# Reworking a minibinder against the repressor of dicB

The binder covers a mostly helical patch on the Escherichia coli repressor protein of division inhibition gene dicB. A leucine, an alanine and a tyrosine give the patch a nonpolar center, with basic and small polar side chains around it. The 73-residue minibinder lays a β-sheet across this surface. All structures and binding effects described here are computed predictions, and none has been measured.

Target sequence: MLKTDALLYFGSKTKLAQAAGIRLASLYSWKGDLVPEGRAMRLQEASGGELQYDPKVYDEYRKTKRAGRLNNENHS

Starting binder: DPDSSSYFAKLKTKYGYILIYIVFDPEKRKLEVLIIDPFGNEYFYDAKTLRGAFAVLRANGLNPDKLDWEIIN

Folding the sequences together gives this model.
């Protein structure tokens, strides 16, 4: 679940935070391009299924992130 | 209006970074302060103004006048 898709669906950061069951400031601390996996099911329910949680998206993201980190061990 | 904007700063310590968010909630018309310590603990406070948010930071042993604030969206 992309953050940009979730933000577009709910229309504001305040509404996205409310739908995710978090404080607004916690939304600003979110890292990466994905909604935190622990929030995705709640956002799927709040969107009536328009936003979908797919565990494979998170599995692939973690694999790609680890592979990219290992490949980029050279000093930048 | 500084009381209707959101801000981020970080402070390097010997244990890592302290992360500080001052976030304007346009629906509640107030600020939320989030402090994340180097160990990942999160501390939330409410403030009505940026001056009030800075008072919260001072109460937590931080000097907001010495932080490099970034305006965030």
């Amino acid at each position: 679940m992309l953050k940009t898709d979730a933000l577009l669906y709910f229309g504001s950061k305040t509404k996205l935070a409310q739908a995710a069951g978090i404080r607004l400031a916690s939304l600003y601390s979110w890292k990466g391009d994905l909604v935190p996996e622990g929030r995705a099911m709640r956002l799927q329910e709040a969107s009536g299924g328009e936003l979908q949680y797919d565990p494979k998206v998170y599995d692939e993201y973690r694999k790609t992130k680890r592979a990219g980190r290992l490949n980029n061990e050279n000093h930048s | 209006d500084p009381d209707s904007s959101s801000y981020f700063a970080k402070l390097k310590t010997k244990y890592g970074y302290i992360l500080i968010y001052i976030v304007f909630d346009p629906e509640k018309r107030k600020l939320e302060v989030l402090i994340i310590d180097p160990f990942g603990n999160e501390y939330f406070y409410d403030a009505k103004t940026l001056r009030g948010a800075f008072a919260v930071l001072r109460a937590n042993g931080l000097n907001p006048d010495k932080l490099d604030w970034e305006i965030i969206n």

At the start, binder Tyr21, Val23, Leu34 and Ile72 together cover target Leu24, Ala25 and Tyr28, while binder Glu32 and Asp46 form salt bridges with target Arg23. Each variant is built on the best design so far, called the parent, and compared with it. All replacements are in the binder.

## V23M+L34H+N73Q

V23M+L34H+N73Q versus the parent: predicted binding is far weaker. In the parent, binder Val23 rests against target Leu24, Ala25 and Tyr28, and binder Leu34 shares the alanine. The backbone of binder Asn73 hydrogen-bonds to target Lys13 and Tyr28.

The variant cannot be placed reliably on the target, so its contacts are unknown. A longer methionine and a polar histidine may fit the nonpolar center poorly, but the three effects cannot be separated.

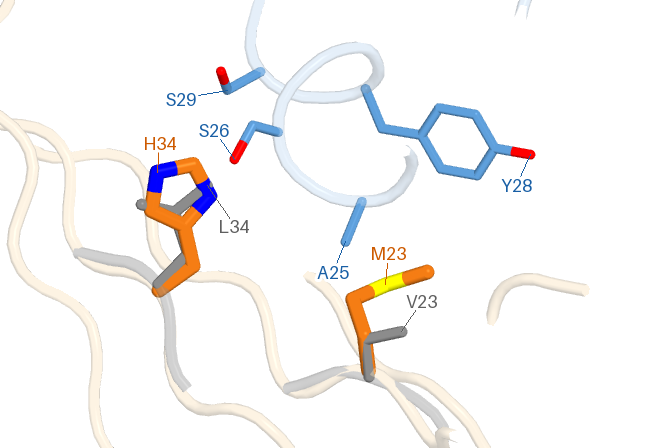
V23M and L34H near target Ala25, Ser26, Tyr28 and Ser29, with the old binder laid onto the new pose, old side chains in gray, new ones in orange and target residues in blue. Each close-up shows one of several predicted models, with close polar atoms joined by dashes; the text follows the consensus of the predictions, so the two can differ.

## F24V+L34K+N73L

The modelled interface of F24V+L34K+N73L is likely worse than the parent's. Binder position 24 only grazes target Leu24 with either side chain. Binder Lys34 keeps the contact with target Ala25 and adds a hydrogen bond to target Ser29, while the backbone of binder Leu73 bonds to target Lys13 but no longer to target Tyr28.

Binder Ser6 gains contact with that tyrosine, but binder Asp46 loses its salt bridge to target Arg23. That loss, or a charge beside the nonpolar center, may outweigh the gains. The starting design remains the parent.

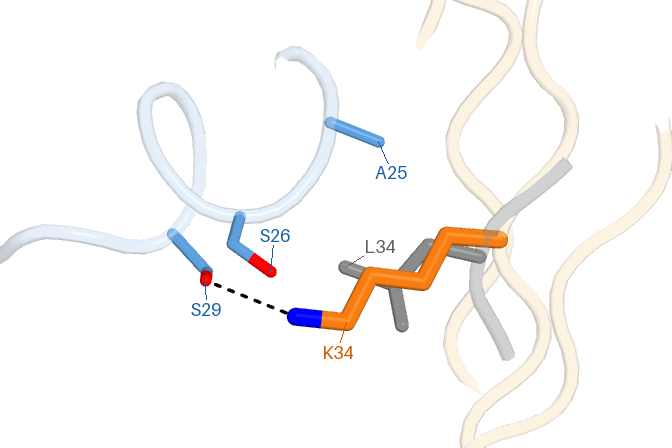
L34K with target Ala25, Ser26 and Ser29.

## L19E+K28Y+F39Y

After L19E+K28Y+F39Y, the binder is predicted to hold the target more tightly than the parent does. None of the old side chains has a lasting target contact. Now binder Glu19, on the second strand, forms a salt bridge with target Lys31, and binder Tyr21 gains a hydrogen bond to the same lysine. In a loop, binder Tyr28 hydrogen-bonds to target Gln18, while binder Tyr39 finds no partner.

The new polar links around the center plausibly explain the gain, even though binder Lys30 now lies near the like charge of target Arg23. No replacement is tested alone, and all three are carried forward.

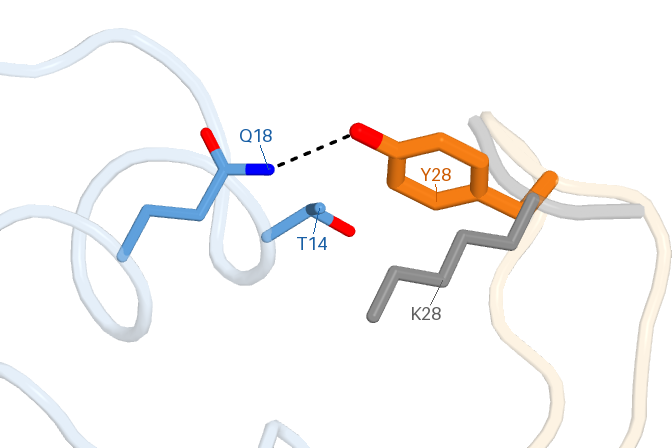
K28Y with target Thr14 and Gln18.

## Y21V+Y28V

The computed outcome of Y21V+Y28V is a large loss in target engagement. Binder Tyr21 lies against target Tyr28 and Ser29 and bonds to target Lys31, whereas the short valine only brushes target Ala25 and Tyr28. Valine at binder position 28 gives up the bond to target Gln18.

Hydrogen bonds from binder Asp25 to target Thr14 and from binder Glu32 to the backbone of target Leu24 also disappear, although binder Glu42 gains one to target Ser76. Valine probably lacks the reach and the hydroxyl group that these sites use. The parent is kept.

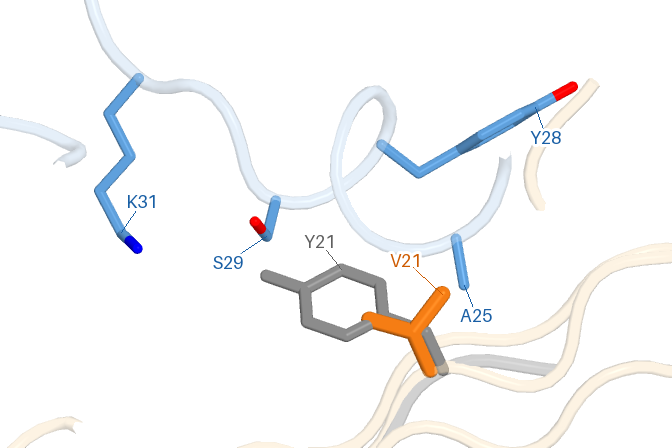
Y21V with target Ala25, Tyr28, Ser29 and Lys31.

## E19Y+V23I+Y28L

Relative to the parent, E19Y+V23I+Y28L is predicted to be detrimental to binding. Binder Ile23 covers target Leu24, Ala25 and Tyr28, as valine does. Binder Tyr19, however, cannot form the salt bridge with target Lys31, and binder Tyr21 loses its bond to that lysine. Binder Leu28 offers nothing to target Gln18.

A new contact between binder Phe8 and target His75 does not rescue the variant, which is dropped. The result supports a role for the polar links, though isoleucine could carry a cost of its own.

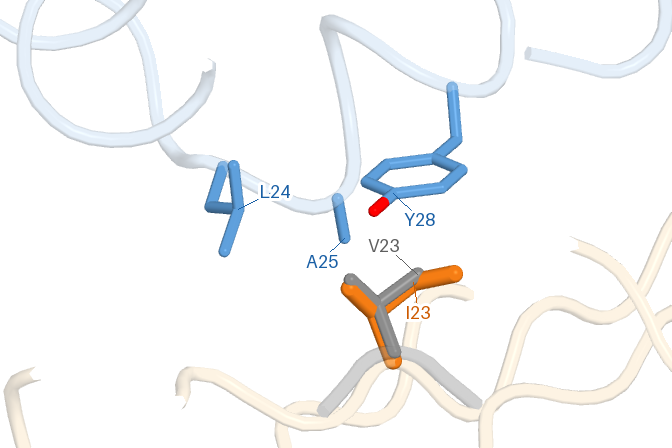
V23I with target Leu24, Ala25 and Tyr28.

## D1S+N60L

Carrying D1S+N60L, the modelled complex appears slightly more stable than the parent's. Binder position 1 is the chain's N-terminus and position 60 lies in the helix, and neither engages the target steadily before or after. Binder Lys30 is no longer close to target Arg23, which might ease repulsion, but no direct contact explains the small gain. Both replacements enter the parent.

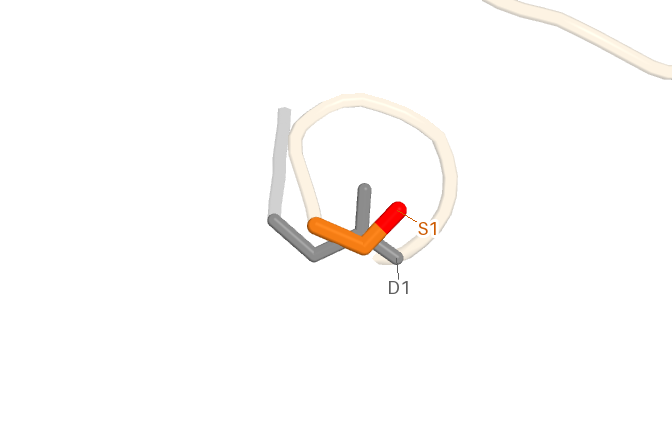
D1S, with no target residue close enough to draw.

## P2E+S6P

P2E+S6P versus the parent: about equivalent in predicted binding. On the first strand, binder Pro6 settles against target Tyr28, which serine only skims. Binder position 2 stays out of the interface. Meanwhile binder Asp25 loses contact with target Thr14 and Leu24, and binder Glu27 leaves the same threonine. The gain and losses may cancel, and the parent stands.

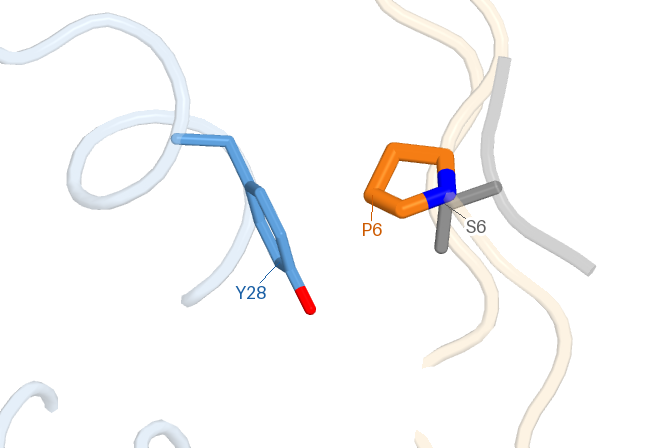
S6P with target Tyr28.

## S5Q+K30Y+K66D

The modelled interface of S5Q+K30Y+K66D is likely on a par with the parent's. Binder loop positions 5 and 66 have no steady partner in either form. On the third strand, binder Tyr30 just reaches target Arg23, where lysine has no lasting contact.

Binder Glu27 gains a hydrogen bond to target Ser12 and a salt bridge with target Lys15, and binder Asp25 leans on target Thr14. These additions bring no clear benefit, perhaps because water competes for polar groups at the rim. The variant is set aside.

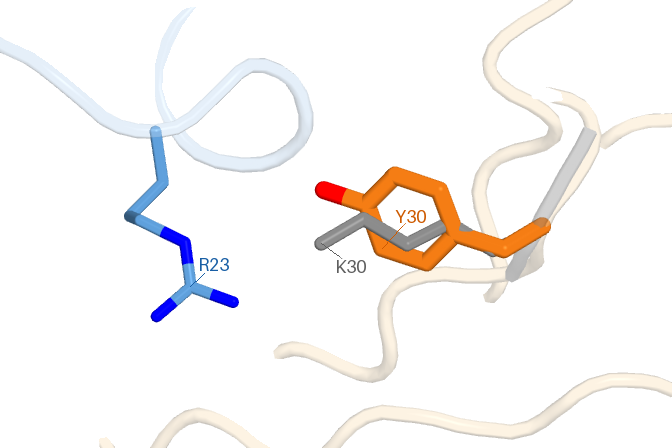
K30Y with target Arg23.

## E42S

After E42S, the binder is expected to hold the target about as tightly as the parent does. Binder Glu42, on the fourth strand, hydrogen-bonds to target Ser26, and the shorter serine loses that contact. Because this replacement comes alone, it suggests that the bond contributes little overall. The parent keeps its glutamate.

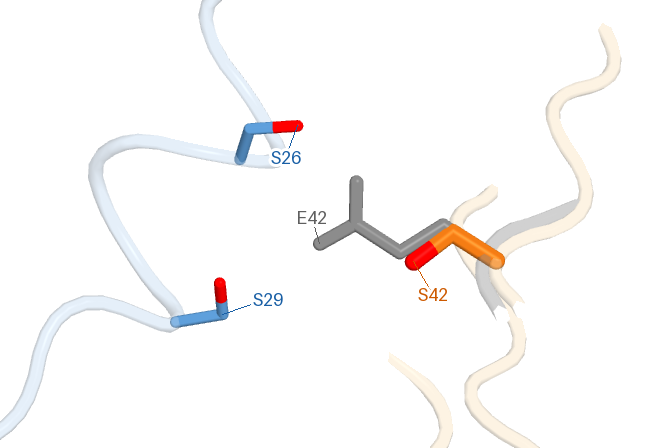
E42S with target Ser26 and Ser29.

## F24P+F44Q

For engagement of the target, the predicted outcome of F24P+F44Q is a large loss. Binder Pro24, like phenylalanine, has only a glancing contact with target Leu24. Binder Gln44 stays against target Arg23, as its predecessor does, and adds hydrogen bonds to it and to target Ser26. Binder Glu32, however, loses its packing and salt bridge with that arginine and rests on target Leu24, while binder Lys30 brings a like charge near the arginine.

Proline lacks a backbone NH and may distort the second strand, which carries much of the interface. Removing an aromatic ring from beside the arginine may also hurt. Neither replacement is kept.

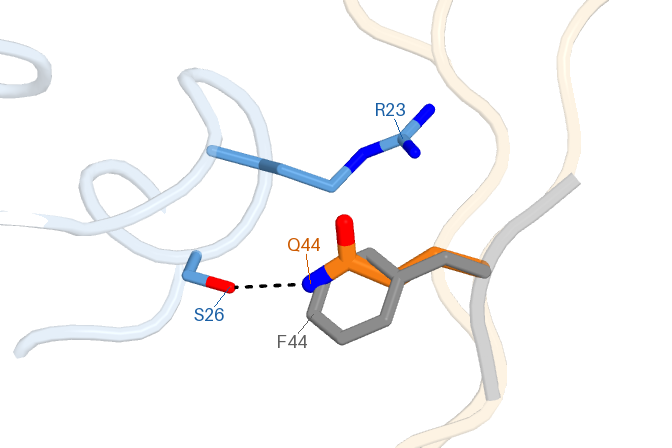
F44Q with target Arg23 and Ser26.

## S6P+K30Y+L31W

Relative to the parent, S6P+K30Y+L31W is predicted to be neutral for binding. Binder Pro6 again makes fuller contact with target Tyr28, binder Tyr30 brushes target Arg23, and binder position 31 remains without a target partner. Hydrogen bonds from binder Asp25 to target Thr14 and from the binder Asn73 backbone to target Lys13 are lost, possibly offsetting any gain. The parent is unchanged.

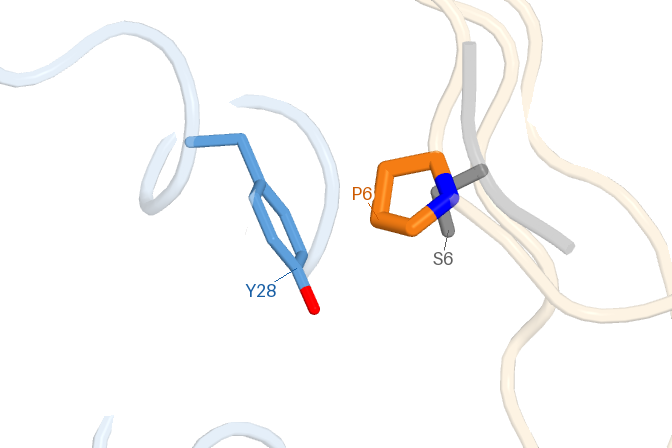
S6P beside target Tyr28.

## K48S+D68E

With K48S+D68E, the computed complex appears as stable as the parent's. Both binder positions lie in loops and make no sustained target contact with either side chain. Binder Glu42 picks up contacts with target His75 and Ser76, while binder Glu32 loses its bond to the backbone of target Ala25. These indirect shifts seem to amount to little, and the parent is retained.

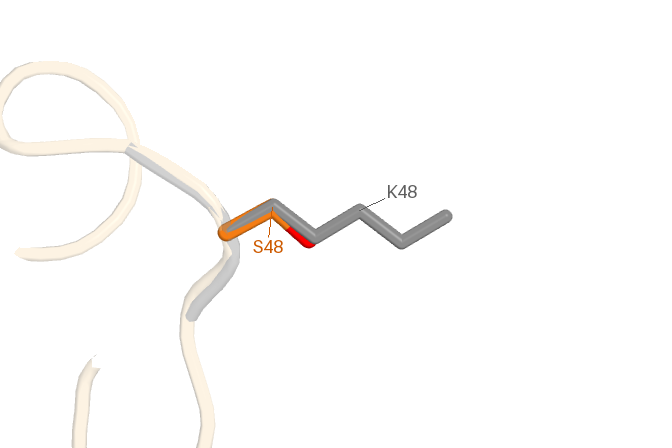
K48S, with the old binder laid onto the new pose and no target residue close enough to draw.

## S5R+N73D

S5R+N73D versus the parent: predicted binding is about equal. Binder position 5 still has no steady partner. Binder Asp73 bonds to target Lys13 through its backbone, just as asparagine does, which may explain why the exchange is tolerated. Binder Lys30 nears target Arg23 and binder Asp25 loses its bond to target Thr14, without an evident net cost. The variant is not adopted.

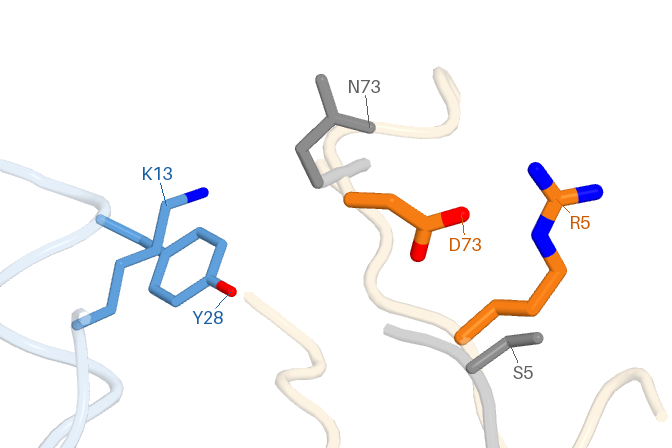
N73D and S5R with target Lys13 and Tyr28.

## L31W

The modelled interface of L31W is likely slightly better than the parent's. Neither leucine nor tryptophan at this third-strand position contacts the target steadily. Elsewhere, binder Ser6 settles on target Tyr28, binder Glu27 bonds to target Ser12, and binder Tyr28 rests against target Thr14.

The larger ring may adjust the sheet and its neighboring loop from within the binder. Any such effect seems small and dependent on context, since the same replacement is neutral alongside S6P+K30Y. L31W is carried forward.

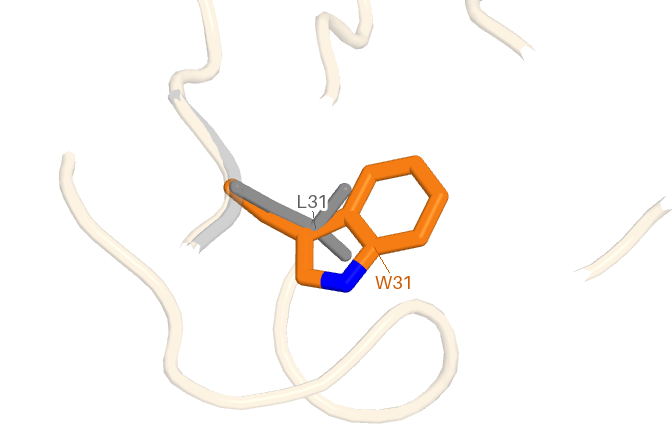
L31W, with no target residue close enough to draw.

## D1S+L19E+K28Y+L31W+F39Y+N60L

The best design combines these six replacements. It is predicted to bind far better than the start, with moderate confidence in the modelled interface.

Final binder: SPDSSSYFAKLKTKYGYIEIYIVFDPEYRKWEVLIIDPYGNEYFYDAKTLRGAFAVLRALGLNPDKLDWEIIN

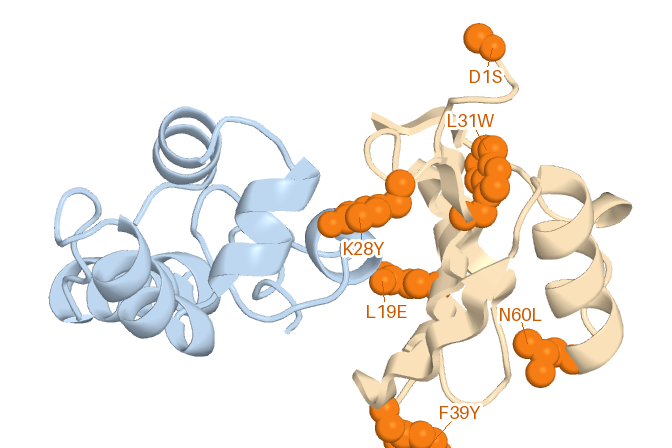
The whole final complex, with the target in pale blue, the binder in pale orange and side chains that differ from the start as orange spheres.

## What this target wants from a binder

The predictions favor an intact sheet with a nonpolar face over target Leu24, Ala25 and Tyr28. On the binder, that means a tyrosine at position 21 and aliphatic side chains at 23, 34 and 72.

Around this center, they favor acidic and aromatic partners. Binder Glu19 and the hydroxyl of binder Tyr21 meet target Lys31, and binder Tyr28 reaches target Gln18 and Thr14. Binder Glu32, Phe44 and Asp46 surround target Arg23, with the glutamate also bonding to the target backbone. These preferences are inferred from grouped replacements and retained contacts. Away from the interface, binder Trp31 and the Ser1 and Leu60 pair give slight predicted gains.

The predictions disfavor variants that put polar or charged residues at binder position 34, strip the tyrosines from 21 or 28, remove the acid at 19, or combine proline at 24 with loss of the ring at 44. Extra hydrogen bonds at the rim do not reliably improve predicted binding, so the central packing and the partners of target Arg23, Lys31 and Gln18 are the features to preserve first.